The starting design is a 113-residue nanobody that sits against a MarR family transcriptional regulator, holding it mainly through CDR2.

Target: MAMREGEFGRILTVLEEADVNGTLTAREICDLLEEHDEAFGSAHRVATVLGRRAQSGEVEVIQGQPYRYRVPDRDN

Starting binder: QVQLQESGGGLVQPGGSLRLSCAASGTSSILSDAGWYRQAPGKERELVASILIVGETFYAESVEGRFTISRDNVKNTLYLQMNSLKPEDTAMYYCRDFDTNSWGQGTQVTVSS

This is the structural model for those sequences.
Amino acid sequence: MAMREGEFGRILTVLEEADVNGTLTAREICDLLEEHDEAFGSAHRVATVLGRRAQSGEVEVIQGQPYRYRVPDRDN
Amino acid sequence: QVQLQESGGGLVQPGGSLRLSCAASGTSSILSDAGWYRQAPGKERELVASILIVGETFYAESVEGRFTISRDNVKNTLYLQMNSLKPEDTAMYYCRDFDTNSWGQGTQVTVSS
Repeated sequence: MAMREGEFGRILTVLEEADVNGTLTAREICDLLEEHDEAFGSAHRVATVLGRRAQSGEVEVIQGQPYRYRVPDRDN
Repeated sequence: QVQLQESGGGLVQPGGSLRLSCAASGTSSILSDAGWYRQAPGKERELVASILIVGETFYAESVEGRFTISRDNVKNTLYLQMNSLKPEDTAMYYCRDFDTNSWGQGTQVTVSS
């Protein structure tokens, strides 16, 4: 399953392993990926992957300076 | 097919400003994930700035604080405002649409005293 989703699956795996809840910036997620040996190379690449999933409703985007991202797993 | 046309390059003194434009045509929608790259003589093409479909922007460290990327959805145009230009910014500048992997032909920026 994770290998078919590629980069998004790698992000999900790291967020689950880190037991992260709430909203994170692309930079914060990029740093977590590096800590878990899944480096993407840049926050820009992380934001690109998450932004595409926001179009499908899998990721919530909270605009700001900087933007924040959430993959909700709560009901309702 | 998306067709991209850059404009706004030219010769400018150090400390000067230029505004690059990239007009998109051949599509019913605007550029979604898009960016500006540059290539100086003898160097690889590098990402300068990008703007994503959700609106977040990113900049190369060398231009942060000096360059501003923006998009006009009505005109289907991507912009790069370049301030405090340095000789190191001399390059051919290209716009790119990431979804179609389309490139423009480039516009030359030369910063020289």

Residues are numbered sequentially along each chain, not by an antibody scheme. Every structure and binding effect described here is computed, not measured.

Binder S50 hydrogen-bonds to target H44, while binder L52, F58 and F98 gather around the helical patch of target A43, H44 and A47. Binder I53 rests against target Q55. Binder V54 meets target G51, V61 and Y67, making a backbone hydrogen bond to the last. Binder E56 lies against target Y67 and hydrogen-bonds to target Y69.

Each mutant carries substitutions in the parent sequence, meaning the best binder so far.

## Mutant 1: four consecutive CDR2 positions

L52→F/I53→V/V54→I/G55→T reads as a large loss for predicted binding. The original residues span the target from H44 to Y67, whereas the mutant has no reliable placement. Three positions gain bulk and a flexible glycine disappears, so crowding or backbone strain is plausible, though no single substitution can be blamed.

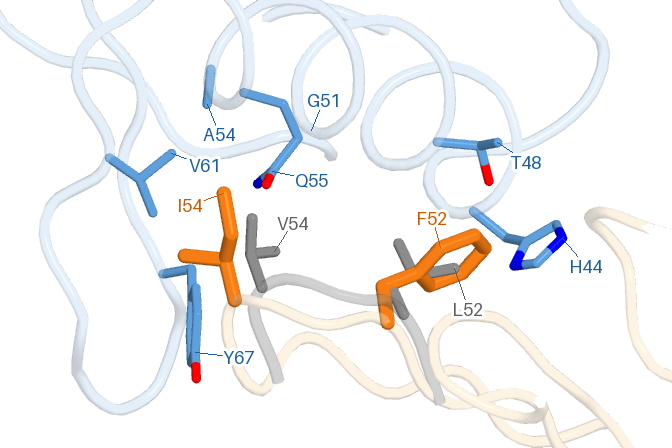
V54→I and L52→F are overlaid on the parent's pose, with old side chains gray, new ones orange, and target residues, including H44, G51 and V61, blue. Dashes in these pictures mark polar contacts in a single prediction; the description keeps to bonds found in a majority of the models.

## Mutant 2: glutamate and lysine

Against the parent sequence, D33→E/L52→K loses on predicted affinity. Binder D33 only grazes target T48 and R52, while L52 lies against target H44 and A47. Lysine brings a charge to a contact made by hydrocarbon, which may be costly, but the mutant's position is too uncertain to confirm this.

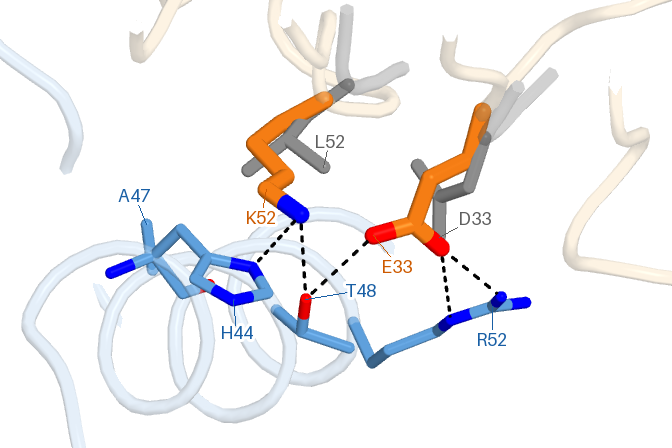
L52→K and D33→E are shown with target H44, A47, T48 and R52.

## Mutant 3: tyrosine and proline

I53→Y/E56→P leaves the modelled hold on the target far looser than the parent's. No dependable pose replaces the contacts with target Q55, Y67 and Y69. Proline cannot reproduce glutamate's hydrogen bond and restricts the backbone, either of which could contribute.

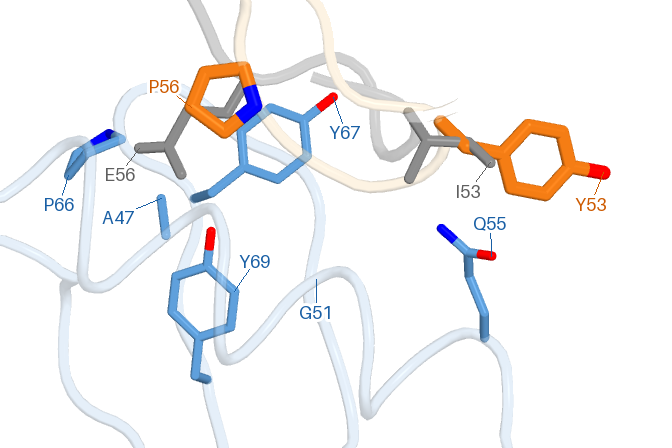
E56→P and I53→Y are shown with target Q55, Y67 and Y69.

## Mutant 4: positions 52 and 55

Prediction places L52→Y/G55→L far below the parent sequence. Binder L52 contacts target H44 and A47, and G55 just brushes target Y67. Both replacements need more room, which the loop may lack, and the model finds no convincing way to seat them.

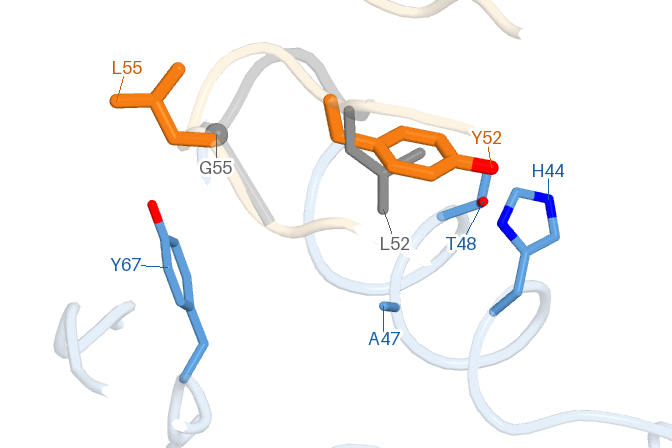
L52→Y and G55→L are overlaid on the parent's pose beside target H44, A47 and Y67.

## Mutant 5: asparagine and tyrosine

The computed binding outcome for I53→N/F58→Y, relative to the parent, is a large loss. Both substitutions add polar groups to nonpolar side chains, one facing target Q55 and the other target A43, H44 and A47. Burying such groups without partners is generally costly, although the new contacts here remain undetermined.

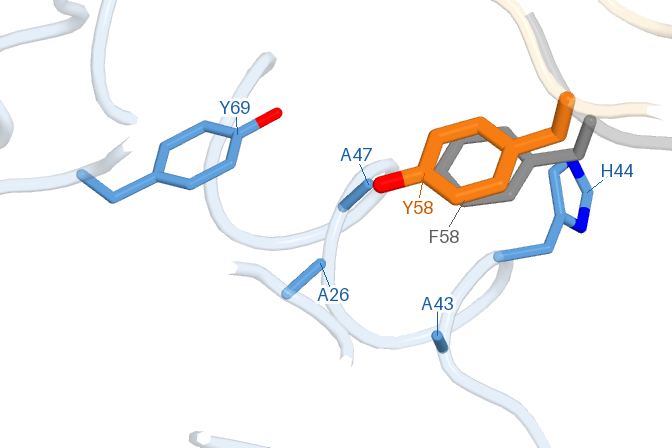
F58→Y is shown with target A43, H44 and A47.

## Mutant 6: positions 50 and 58

S50→M/F58→L amounts to a large loss for predicted binding. Methionine gives up the hydroxyl with which serine can bond to target H44, and leucine removes the flat ring lying against target A43, H44 and A47. The mutant has no settled pose, perhaps because two contacts with the same histidine change together.

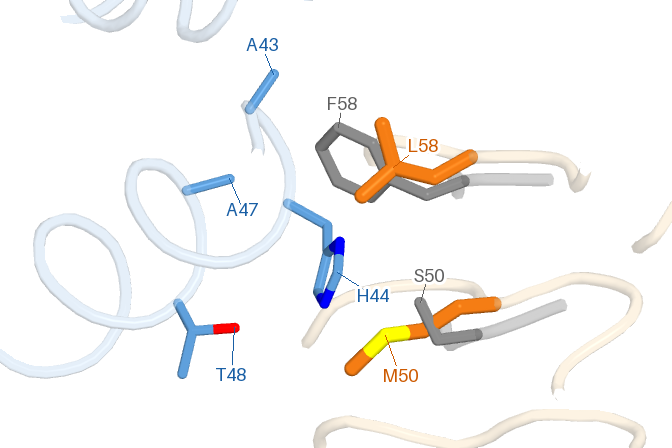
F58→L and S50→M are shown with target A43, H44, A47 and T48.

## Mutant 7: tyrosine at 56

Against the parent sequence, E56→Y loses heavily on predicted affinity. This substitution alone leaves the binder without a credible placement. Glutamate lies along target Y67 while hydrogen-bonding to target Y69, and a bulky, rigid phenol probably cannot satisfy both geometries.

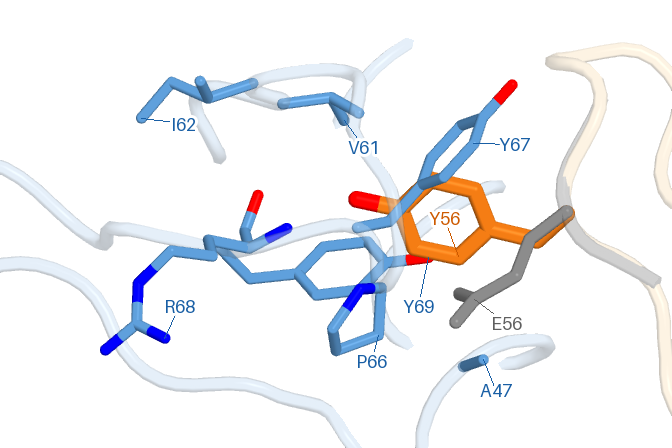
E56→Y is overlaid on the parent's pose near target V61, Y67 and Y69.

## Mutant 8: serine at 100

T100→S leaves the modelled hold tighter than the parent's. Neither side chain at this CDR3 position makes a lasting target contact, and elsewhere binder V54 loses its packing against target Y67 while keeping the backbone hydrogen bond. The contacts do not explain the gain. The substitution is carried forward into the parent sequence.

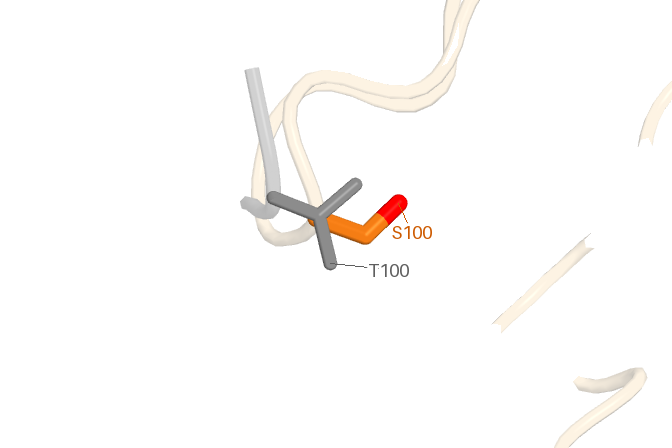
T100→S is shown with no target residue close enough to draw.

## Mutant 9: positions 30 and 53

Prediction places I30→L/I53→F below the parent sequence. Binder position 30, in CDR1, has no steady contact before or after. F53 keeps the contact with target Q55 and adds target R52, while binder V54 regains its packing against target Y67. These additions do not account for the loss, a reminder that a broader interface need not be a better one.

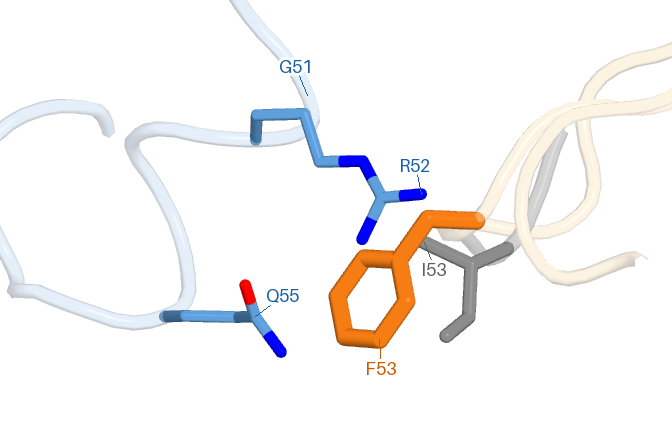
I53→F is shown with target G51, R52 and Q55.

## Mutant 10: histidine at 53

The computed binding outcome for I53→H, relative to the parent, is a large loss. Isoleucine's contact with target Q55 gives way to an uncertain pose. The polar imidazole may be a poor substitute for a hydrophobic surface against this helix.

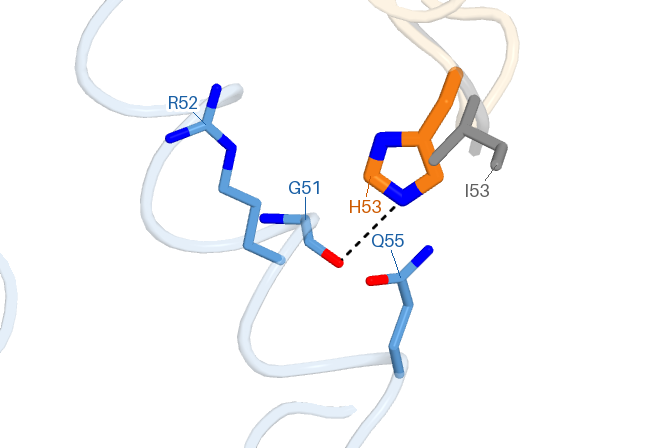
I53→H is shown with target G51, R52 and Q55.

## Mutant 11: two acidic positions

E56→V/D99→W registers as a large loss for predicted binding. In the parent, binder E56 hydrogen-bonds to target Y69 and binder D99 forms a salt bridge with target R52. Neither replacement can preserve its predecessor's interaction, and no reliable complex emerges. The result fits the sensitivity of position 56 in mutant 7, though the two effects cannot be separated.

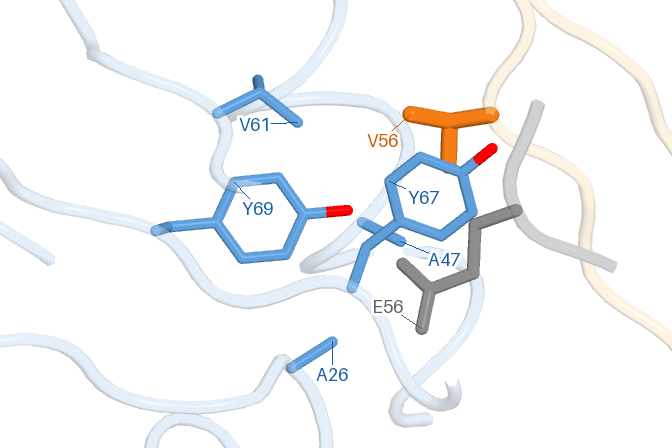
E56→V is shown with target V61, Y67 and Y69.

## Mutant 12: hydrophobic exchanges

Against the parent sequence, L52→F/I53→L/V54→M/F58→I loses heavily on predicted affinity. The original side chains cover much of the site, including target H44, A47, G51, Q55 and V61. All four remain hydrophobic, yet the binder can no longer be placed with assurance, suggesting that shape matters as well as nonpolar character.

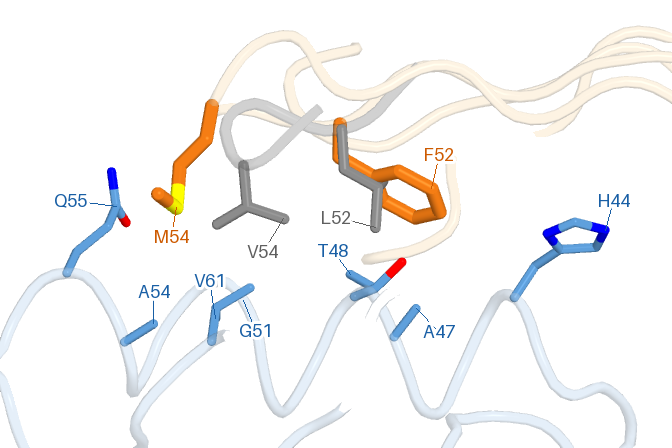
V54→M and L52→F are shown with target H44, A47, G51 and V61.

## Mutant 13: two serines

L52→S/I53→S leaves the modelled hold far looser than the parent's. Binder L52 and I53 present branched hydrocarbon to target A47 and Q55, respectively. Short, polar serines probably leave those surfaces poorly covered, although the model offers no trustworthy arrangement to inspect.

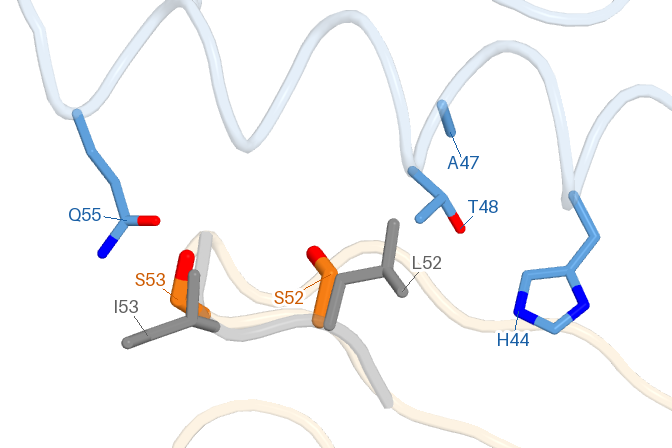
I53→S and L52→S are overlaid on the parent's pose beside target H44, A47 and Q55.

## Mutant 14: all three CDRs

Prediction places S28→V/I53→W/V54→F/D99→N above the parent sequence. Where I53 met only target Q55, W53 lies across target G51, A54 and Q55 and hydrogen-bonds to the backbone of that glycine. Glycine leaves the helix backbone accessible, and indole combines a broad hydrophobic face with an NH donor, which may distinguish it from the other rings tried here. Binder F54 keeps valine's contacts and backbone hydrogen bond while adding packing against target Y67 and Y69, natural partners for an aromatic ring.

Binder position 28 has no steady contact in either form. The salt bridges from binder D99 and D33 to target R52 disappear, while binder L47 reaches target H44 and binder F58 reaches target A26. The new aromatics offer an attractive explanation, but neither is tested alone. All four substitutions are carried forward.

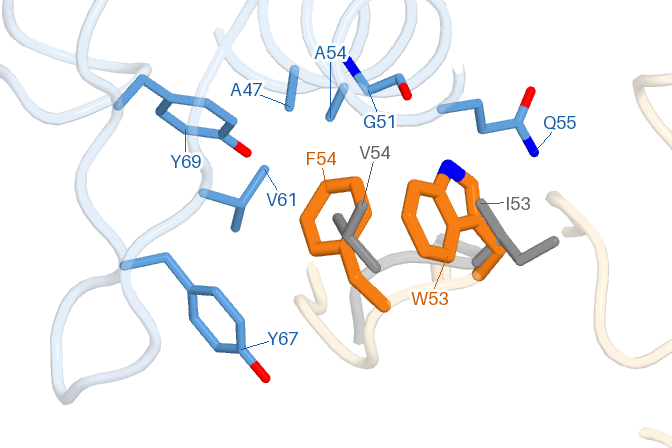
V54→F and I53→W are shown with target G51, A54, Q55, V61, Y67 and Y69.

## Mutant 15: positions 31 and 98

The computed binding outcome for L31→G/F98→E, relative to the parent, is a gain. Binder L31 has no stable contact, but G31 makes a backbone hydrogen bond to target Q55, perhaps because glycine lets CDR1 adjust. In CDR3, E98 gives up phenylalanine's contact with target H44, and the contacts just acquired by binder L47 and F58 also lapse. The new bond may outweigh these losses, though credit cannot be assigned to either substitution. Both join the parent sequence.

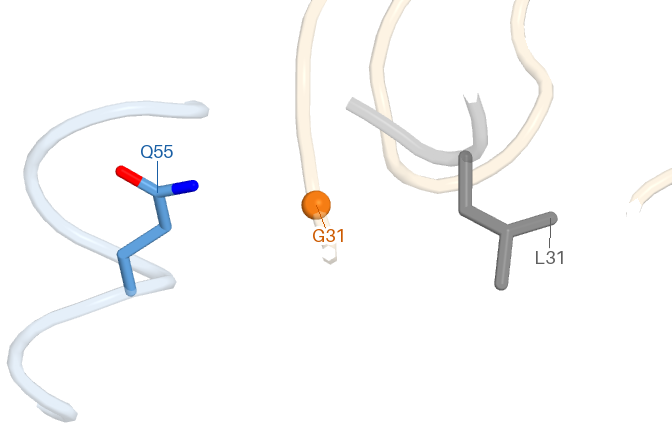
L31→G is shown beside target Q55, with the previous binder overlaid on the new pose.

## Mutant 16: redistributing charge

D33→R/F54→Y/E56→G/F58→D reads as a large loss for predicted binding. Glycine removes the side chain bonded to target Y69, and aspartate puts a charge where a ring covered target A43, H44 and A47. Tyrosine adds a hydroxyl to the ring beside target V61, while arginine replaces a residue that skims target T48. Any of these could contribute, and the resulting pose is indeterminate.

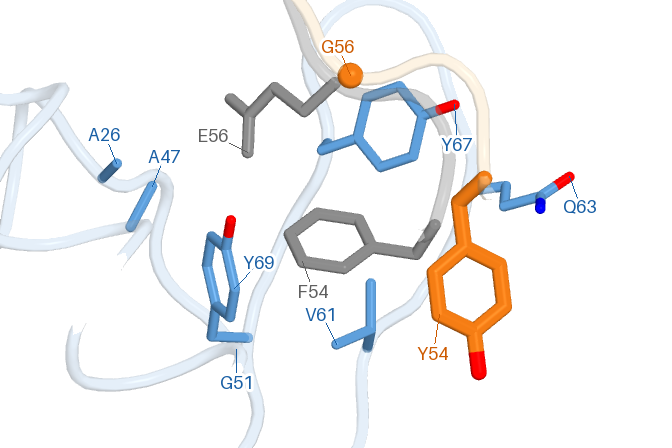
F54→Y and E56→G are overlaid on the parent's pose near target V61, Q63, Y67 and Y69.

## Mutant 17: isoleucine at 33

Against the parent sequence, D33→I loses heavily on predicted affinity. Aspartate scarcely reaches target T48, whereas isoleucine settles against target T48 and R52. New hydrogen bonds join binder S32 to target Q55 and the binder's E98 backbone to target R52. However, binder G31 loses its bond to target Q55, and binder S50 its packing against target H44. The added contact appears to come at the price of a less favorable arrangement nearby.

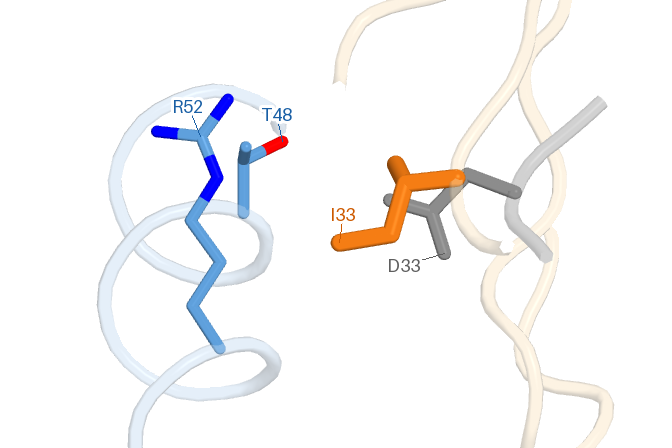
D33→I is shown with target T48 and R52.

## Mutant 18: positions 52 and 54

L52→Y/F54→M leaves the modelled hold far looser than the parent's. Tyrosine enlarges the residue facing target A47, and flexible methionine replaces the ring fitted among target G51, V61, Y67 and Y69. No well-defined complex results, plausibly because the shapes no longer match.

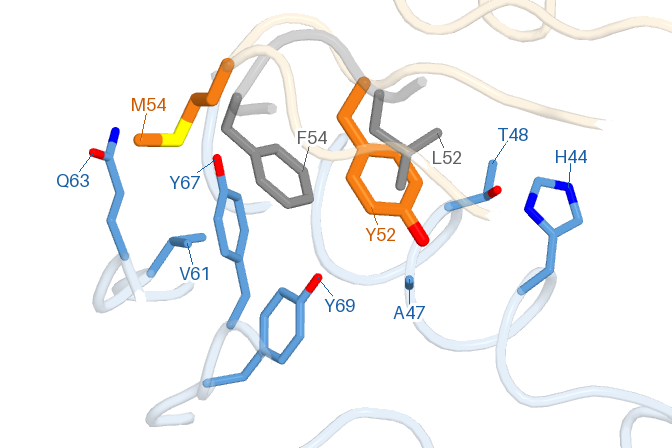
F54→M and L52→Y are shown with target A47, V61, Y67 and Y69.

## The resulting design

Mutant 15 is the best design overall, with a confidently modelled interface and predicted binding far better than the start's. It carries S28→V/L31→G/I53→W/V54→F/F98→E/D99→N/T100→S.

Final binder: QVQLQESGGGLVQPGGSLRLSCAASGTVSIGSDAGWYRQAPGKERELVASILWFGETFYAESVEGRFTISRDNVKNTLYLQMNSLKPEDTAMYYCRDENSNSWGQGTQVTVSS

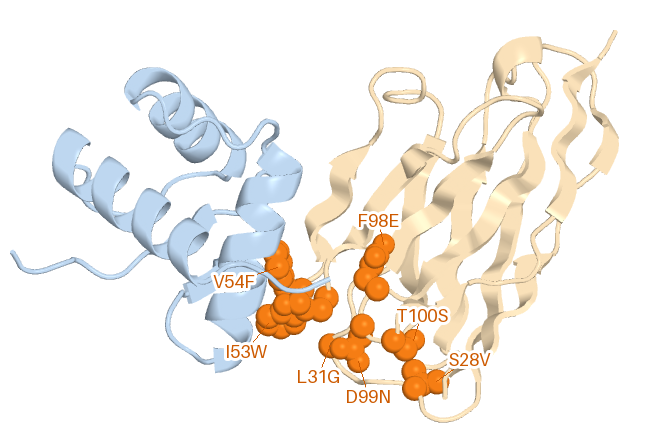
The whole final complex shows the target in pale blue, the binder in pale orange, and side chains that differ from the start as orange spheres.

The predictions favor a binder whose CDR2 carries the interface. Against the target's A43, H44 and A47 patch, they favor a small hydrogen-bonding serine at binder position 50, leucine at 52 and phenylalanine at 58. They favor tryptophan at 53 to cover the helix and bond to the backbone of target G51, phenylalanine at 54 against target V61, Y67 and Y69, and glutamate at 56 to bond to target Y69. In CDR1, glycine at 31 adds a backbone bond to target Q55.

The clearest things to avoid, each tested alone, are histidine at binder position 53, tyrosine at 56 and isoleucine at 33. Every mutant altering binder S50, L52, G55 or F58 also fares worse, though always alongside other substitutions. Salt bridges to target R52 appear dispensable. Overall, the predictions favor closely fitted hydrophobic side chains and a few well-placed hydrogen bonds over added bulk or contact alone.